The binder covers a largely acidic surface on a DUF721 domain-containing protein from Candidatus Uhrbacteria: the end of one helix, the loop that follows it, and the face of a neighboring helix. Both the loop and that helical face present a phenylalanine among their charged side chains. The binder is an 81-residue minibinder with three helices. All structures here are predicted, and the changes in binding come from a computational model's assessment of them, not from measurement.

Target sequence: MGMSSMKQLVRRQIQRKQFGTAITSSQIVGWGNEFLRDVLPFDKDADARVISYKDGFLKIVTKSGSTTQYLKEFEEELRNRMMEKFQDTKLEKVIFQINRALLEELL

Starting binder sequence: SEARERRAIDFLFRLKARFRDAYRARKRGGDSPAVTREMRAALEELRERLEEFQRGPGSPYARRLRRYFAREVARAERAVQ

Computed backbone of the complex, before any changes:
């Protein structure tokens, strides 16, 4: 176990203590919307938005069925990144809801 | 390895985000030489990293991402025109 590994373990422990209070749905939603901006096409980053996280269920509103099918291909990437960022948080399921009017109101 | 693959994927997404940010700035504030240079720089680096990513062995997920980034690069090239 090298010096670099020990520093990473200590750094991780400090991060947990700094964020050891409850991780809020708002933090997960904010992070989720950054994830969507990453994976959506560069000129279509308004075509979906994370609107809630509750009890392991992440809800994403999309513009269309095409956007929903597109985002399903990134569900594994989403799960992996969420587990790295929020180590004590579990993602049970991503729920997609097609609702253009709601999406326009949120944006 | 799986960790190496994850790091490469993360970097590709960061390069795409760099391109997207410049693209959005151009749409908001107009077409300046500095913004166009940033778009081209991000695209060129994304293209180079994608070529490296395409040469390695890849999981089924990585193979899907190769197709995704190839389409993004093609669309980005047209947008820079």
């Amino acid at each position: 176990m090298g010096m670099s590994s020990m520093k990473q373990l200590v750094r991780r422990q400090i991060q947990r203590k700094q964020f050891g209070t409850a991780i809020t749905s708002s933090q997960i939603v904010g992070w989720g919307n950054e994830f969507l901006r990453d994976v959506l096409p560069f000129d279509k980053d308004a075509d979906a938005r994370v609107i809630s996280y509750k009890d392991g269920f992440l809800k994403i509103v999309t513009k269309s069925g095409s956007t929903t099918q597109y985002l399903k291909e990134f569900e594994e990437e989403l799960r992996n990144r969420m587990m790295e960022k929020f180590q004590d948080t579990k993602l049970e399921k991503v729920i997609f809801q097609i609702n253009r009017a709601l999406l326009e109101e949120l944006l | 390895s799986e960790a190496r693959e994850r790091r490469a994927i993360d970097f590709l997404f960061r390069l795409k985000a760099r391109f997207r940010d410049a693209y959005r700035a151009r749409k908001r504030g107009g077409d300046s030489p500095a913004v166009t240079r940033e778009m081209r720089a991000a695209l060129e680096e994304l293209r180079e990293r994608l070529e490296e990513f395409q040469r390695g062995p890849g999981s089924p997920y990585a193979r899907r991402l190769r197709r995704y980034f190839a389409r993004e690069v093609a669309r980005a090239e047209r947008a820079v025109q």

Mutations are always in the binder. Each variant is made from the running best, initially the starting design, and compared with it.

Problem: What happens when K16I, F19I and R24K are made together?

Solution: The variant ranks far worse. In the starting binder, K16 hydrogen-bonds to the backbone of target D38 and L40, F19 rests against target F42, and R24 forms a salt bridge with target D45. Isoleucine cannot make lysine's hydrogen bonds, a plausible cost, but the variant cannot be placed reliably on the target and no single mutation can be blamed.

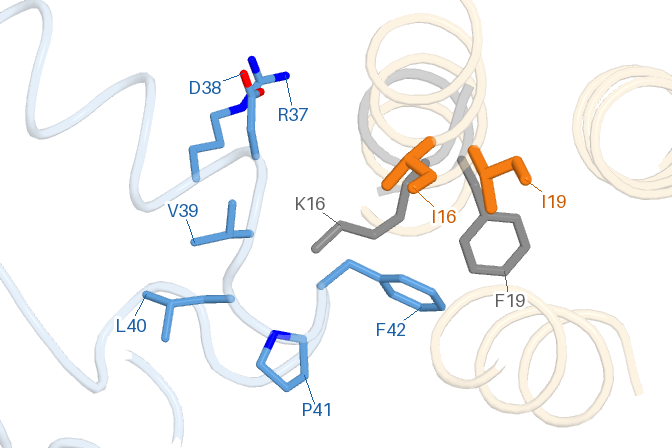
K16I and F19I beside target R37 through F42, with old side chains gray, new ones orange and target residues blue. In every panel, a dashed line is a polar contact in that particular model; the text counts only contacts that most of the models share.

Problem: How does the pair L46M and Y68V fare?

Solution: It is expected to help, and both mutations enter the running best. Binder position 46 has no lasting contact with the target before or after. Y68 lies against target Y70 and F74 and hydrogen-bonds to the backbone of target V39, whereas valine keeps only the F74 contact. Elsewhere, binder R20 gains a salt bridge with target D45, while target E77 loses both a like-charged neighbor, binder D10, and its hydrogen bond from binder Y61. The smaller side chain may let the binder settle differently, though L46M could also contribute.

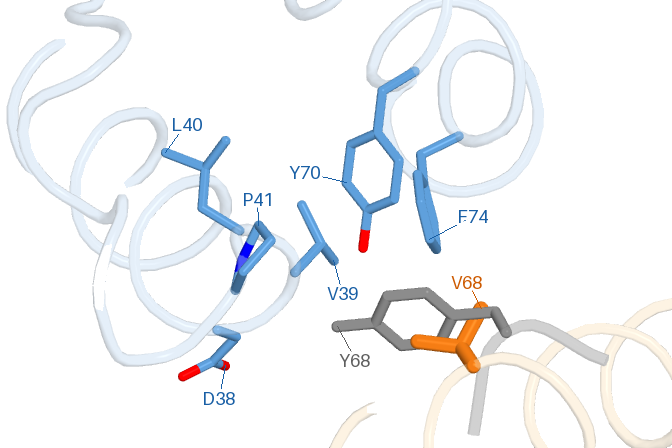
Y68V with target V39, Y70, F74 and nearby residues.

Problem: What does R20Y do on its own?

Solution: It is predicted to destabilize the complex greatly. Tyrosine still lies against target R37 and F42, but replaces arginine's salt bridge to target D45 with a hydrogen bond, and binder R24 loses its bridge to D45 too. New salt bridges elsewhere do not compensate, which suggests that positive charge matters beside this aspartate.

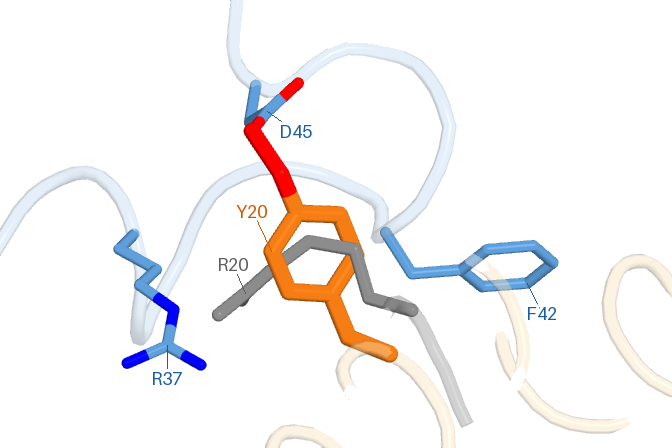
R20Y among target R37, F42 and D45.

Problem: Where does a variant with F19M and L65R rank?

Solution: It ranks worse. Methionine preserves the contact with target F42. At binder position 65, leucine's contact with target F74 gives way to a salt bridge with target E77, close to the like charge of target R81. Trading a nonpolar contact for these mixed charge interactions may be the cost, although F19M is not cleared.

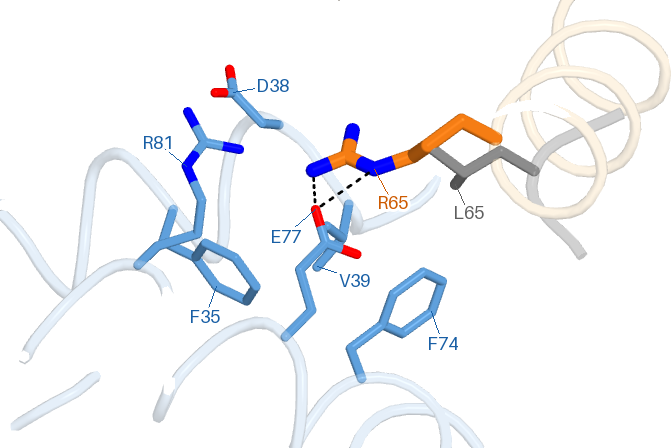
L65R with target F74, E77, R81 and their surroundings.

Problem: What is the effect of R6N with R20D?

Solution: The pair is expected to hurt badly. It removes the arginines that pair with target E84 and D45, respectively, and no dependable binding arrangement emerges. In the earlier arrangement, an aspartate at binder position 20 would face target D45, so repulsion is a reasonable guess.

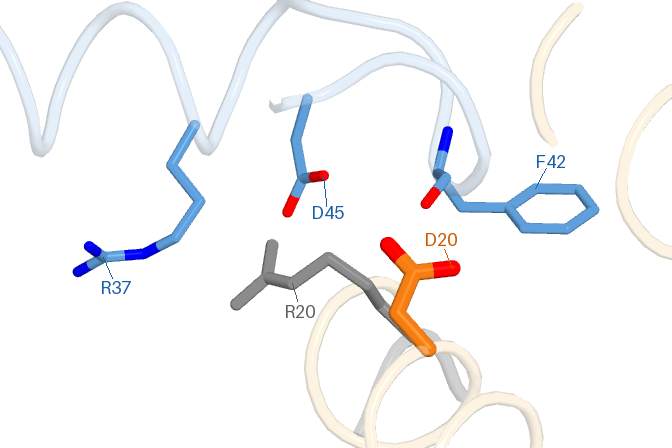
R20D laid onto the earlier design's pose, near target R37, F42 and D45.

Problem: How do R6A, I9V and F13T affect the complex?

Solution: Together they are predicted to be harmful. Alanine gives up the salt bridge to target E84, while valine gains contact with target D38. F13 covers target D38 and V39; threonine instead touches target R37 and hydrogen-bonds to D38. These new contacts may not repay the loss of an aromatic ring and a charge pair.

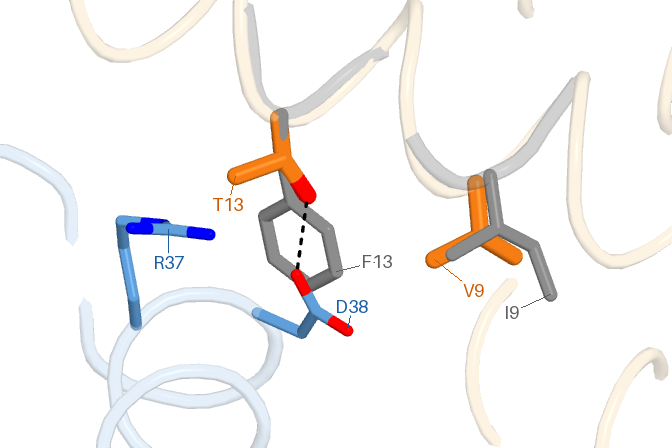
F13T and I9V near target R37 and D38, with the old binder laid onto the new pose.

Problem: What follows from L65Y alone?

Solution: It is predicted to stabilize the complex and joins the running best. Tyrosine keeps leucine's contact with target F74 and also reaches target E77, to which binder Y61 regains its hydrogen bond. A ring with a polar tip seems to suit this boundary between nonpolar and acidic surface.

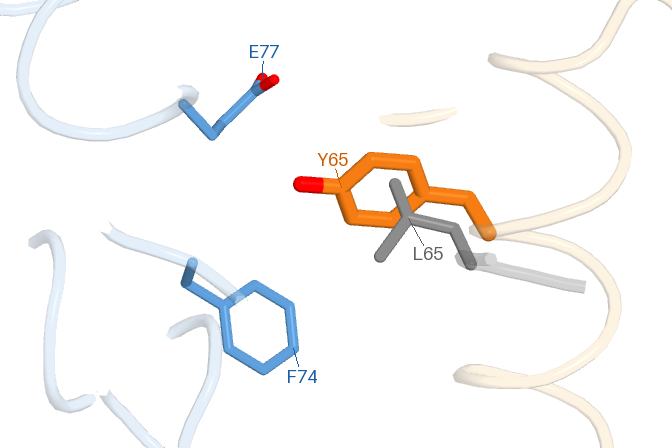
L65Y beside target F74 and E77.

Problem: How does the combination F13Y, E72M and R75W compare?

Solution: It comes out far behind in the prediction. In the running best, F13 meets target D38 and V39, E72 hydrogen-bonds to the backbone of target F42, and R75 lies along target P41 and F42. Methionine is a poor substitute in that hydrogen bond, and the bulkier rings may crowd the site. The variant's placement is too uncertain to confirm either idea.

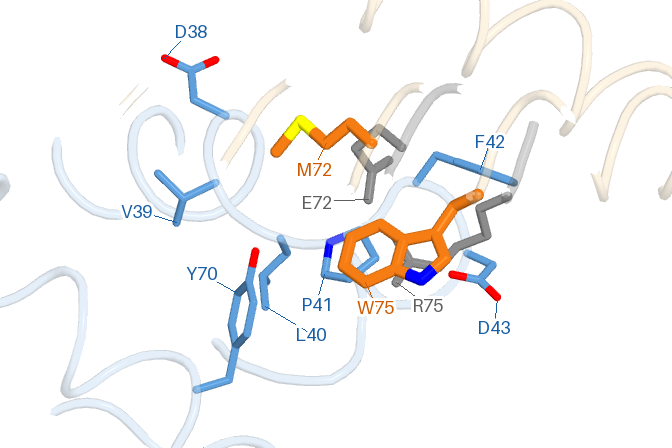
R75W and E72M near target D38 through D43 and Y70.

Problem: What do R6A, Y65L and E72H do together?

Solution: They are predicted to be very harmful. Binder position 6 lets go of target R81 and E84, and position 65 of target F74 and E77. Histidine only grazes the target loop, without glutamate's hydrogen bond to the F42 backbone. Losses in separate parts of the interface probably add up.

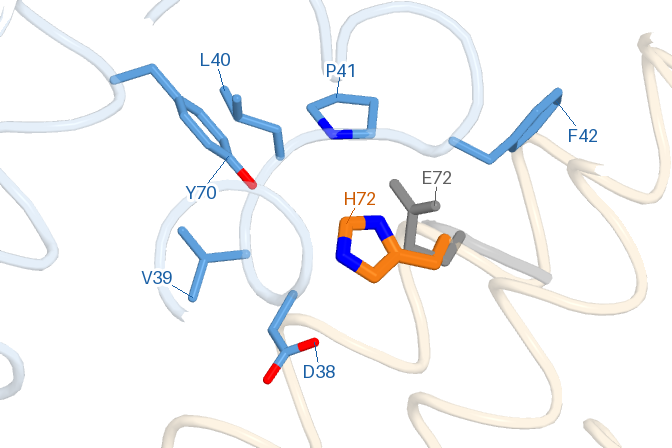
E72H with target D38 through F42 and Y70.

Problem: What is the outcome of R6T, D10R and Y65F?

Solution: This variant ranks much worse. Threonine loses the salt bridge to target E84. Binder D10 pairs with target R81 in the running best; arginine there bridges to target E77 and E84 instead, but presses its positive charge against R81. Phenylalanine keeps contact with target F74 and E77 without a hydroxyl. Repulsion or the missing hydroxyl could matter, but the contacts do not clearly explain so large a drop.

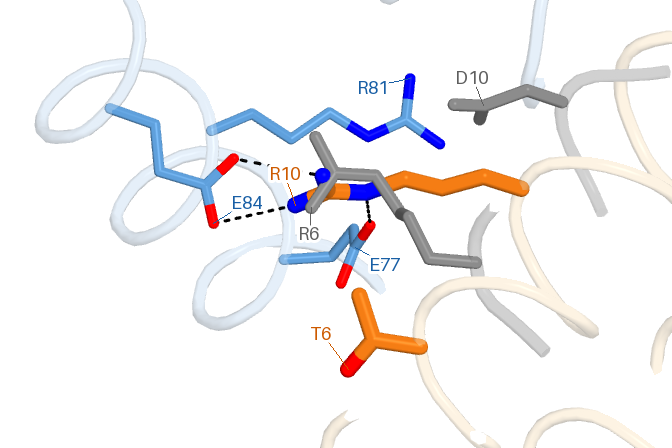
D10R and R6T facing target E77, R81 and E84.

Problem: How does a variant carrying A8H, R64F and V73I fare?

Solution: It comes out ahead in the prediction and becomes the running best. Binder positions 8 and 73 make no consistent target contact in either form. R64 only brushes target E73, whereas phenylalanine sits against both E73 and F74, and binder R71 gains a salt bridge to E73. Fuller cover of the target helix is a likely explanation, though R64F is not tested alone.

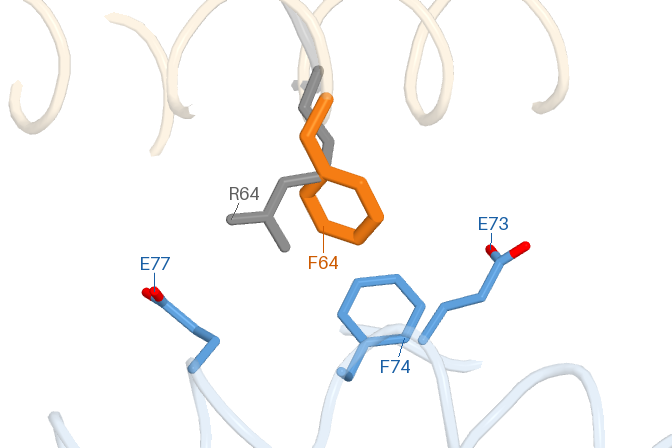
R64F beside target E73, F74 and E77.

Problem: What comes of E45G with Y61W?

Solution: The pair is predicted to be harmless but brings no clear gain, so it is not kept. Tryptophan, like tyrosine, touches and hydrogen-bonds to target E77, so either polar aromatic appears to serve. Binder position 45 is off the interface. The salt bridges from binder D10 to target R81 and binder R75 to target D43 disappear with little net effect.

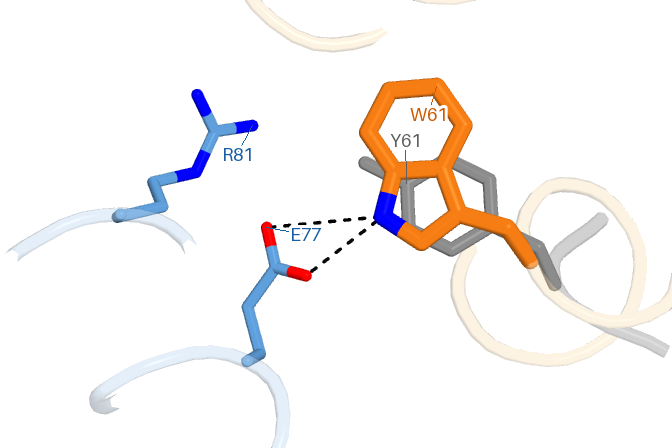
Y61W near target E77 and R81.

Problem: What does Q54R change?

Solution: The variant ranks about level, and the running best stands. Neither glutamine nor arginine at this position in the binder's second helix engages the target, so the added charge presumably finds no partner there.

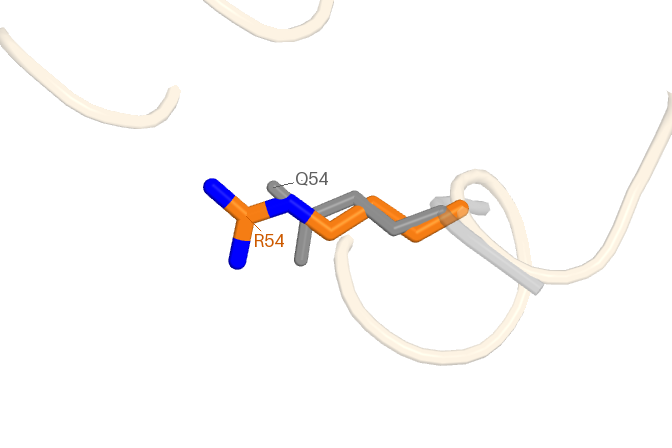
Q54R, with no target residue close enough to be drawn.

Problem: How does G56L affect the design?

Solution: It is expected to make little difference and is not carried forward. This binder loop position has no persistent target contact with either residue, and the loop appears to tolerate the extra bulk.

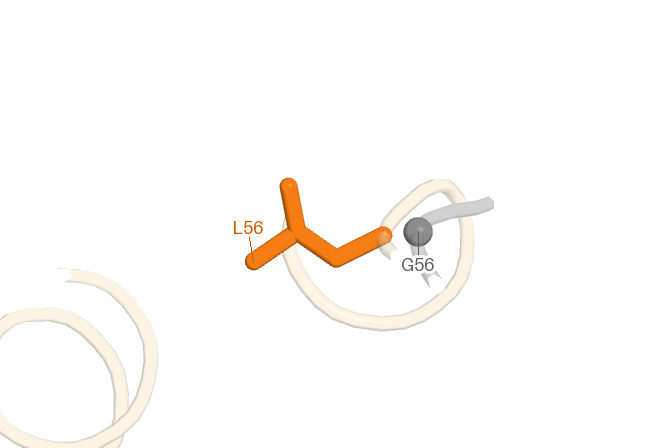
G56L, with no target residue near enough to show.

Problem: What results from F19M, R20W and R75H?

Solution: The set is expected to hurt considerably. Methionine still meets target F42, and histidine replaces the salt bridge to target D43 with a hydrogen bond. Tryptophan touches target F42 and D43 but loses R20's links to target D45 and the R37 backbone. The binder also shifts, breaking its salt bridges to target R81 and E84. The result fits the lesson of R20Y, although the other mutations may share responsibility.

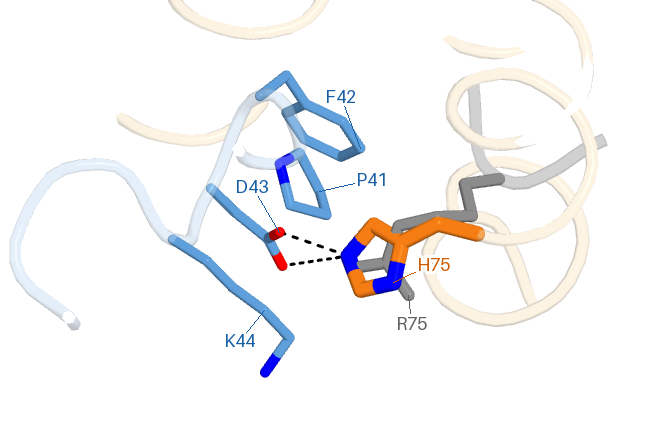
R75H against target P41, F42, D43 and K44.

Problem: Where do K16R, R24I and R71E leave the design?

Solution: It comes out behind in the prediction. Arginine keeps K16's backbone hydrogen bonds and also reaches the backbone of target R37. However, R24I removes a salt bridge to target D45, and R71E removes the bridge to target E73. Binder R20 and R75 lose their salt bridges as well. Reduced charge pairing with the acidic surface probably outweighs the added hydrogen bonding.

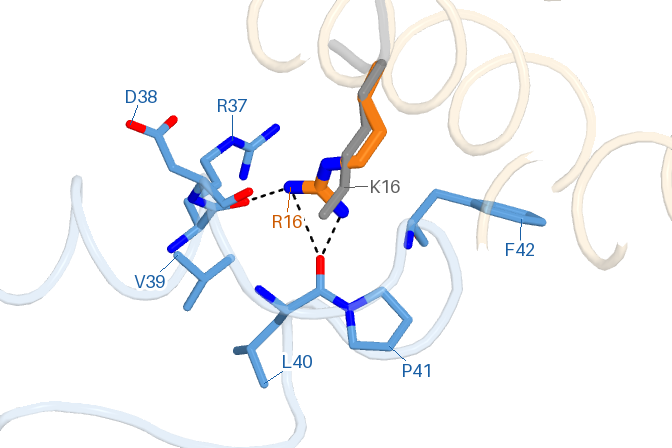
K16R alongside target R37 through F42.

Problem: What happens with E72R and R75Y?

Solution: They are predicted to destabilize the complex severely. Arginine at binder position 72 keeps contact with target P41 but loses F42, including the backbone hydrogen bond. Tyrosine stays against the loop, with a hydrogen bond to target D43 in place of a salt bridge. Glutamate can accept a hydrogen bond from a backbone amide and arginine's side chain cannot, which may account for part of the drop.

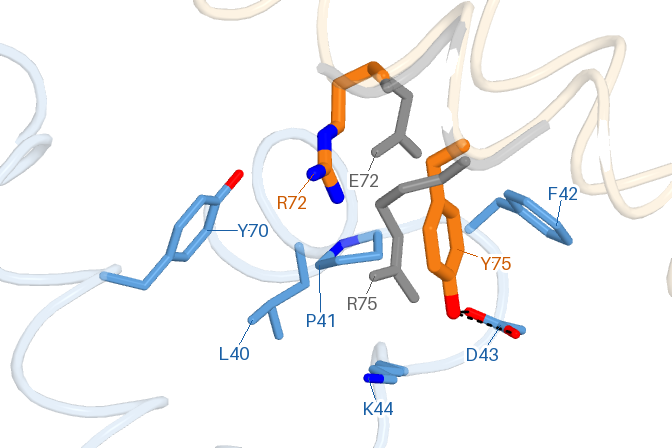
R75Y and E72R near target L40 through K44 and Y70.

Problem: How do R6F, R20V and A76L perform together?

Solution: The variant ranks far worse. Valine and leucine both touch target F42, but the arginines' salt bridges to target E84 and D45 are gone, and the new phenylalanine finds no stable partner. The binder moves, taking its F13 off target V39 and its F19 off target F42. Nonpolar contact seems a poor replacement for the polar links that may hold it in register.

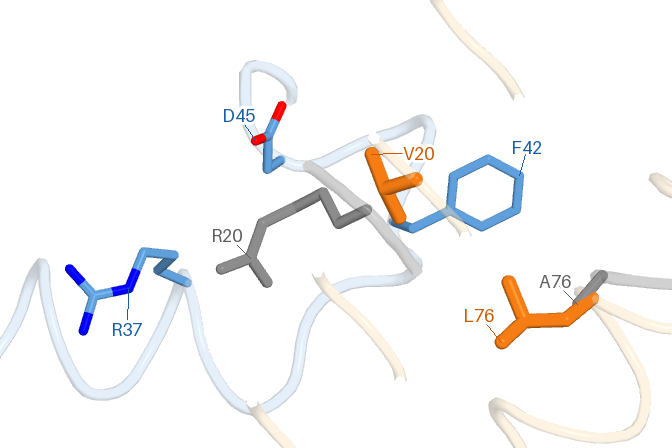
R20V and A76L with target R37, F42 and D45.

The overall best design is the running best established by A8H, R64F and V73I, which also carries L46M, Y68V and L65Y. It ranks far better than the starting design, and its interface is predicted with confidence.

Final binder sequence: SEARERRHIDFLFRLKARFRDAYRARKRGGDSPAVTREMRAALEEMRERLEEFQRGPGSPYARFYRRVFAREIARAERAVQ

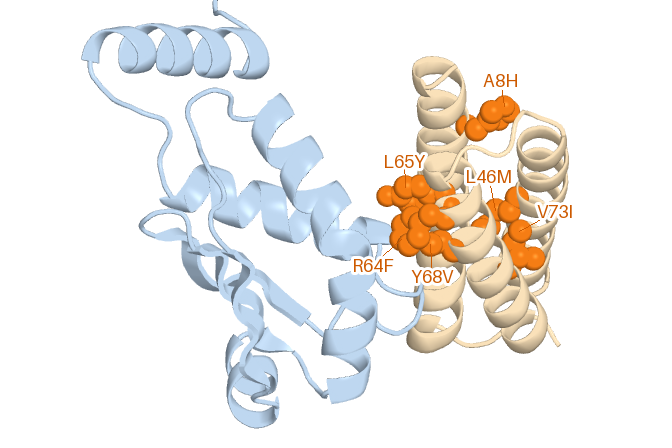
The whole final complex, with the target pale blue, the binder pale orange and side chains that differ from the start as orange spheres.

The predictions favor a binder that surrounds target F42 while meeting the polar groups of its loop. Binder F19, Y23, R75 and A79 supply the surrounding surface. Arginine at position 20 has the clearest support: it touches target F42, hydrogen-bonds to the R37 backbone and pairs with D45, and every variant replacing it ranks far worse. Positive side chains at binder positions 16 and 24 and a hydrogen-bond acceptor such as glutamate at 72 also appear favored, as does F13 over target D38 and V39, though that evidence comes from combined mutations.

Around target E73, F74 and E77, the predictions favor tyrosine at binder position 65 and accept tyrosine or tryptophan at 61. Phenylalanine at 64 and the small valine at 68 each belong to an improved variant. Binder R6, D10 and R71 complete the interface with charges opposite to target E84, R81 and E73.

The changes to avoid, by these predictions, are removing positive charge near target D45, giving up hydrogen bonds to the target's loop backbone, and trading contact with target F74 for a charged side chain. The mutations tried at binder positions 54 and 56, off the interface, are expected neither to help nor to hurt.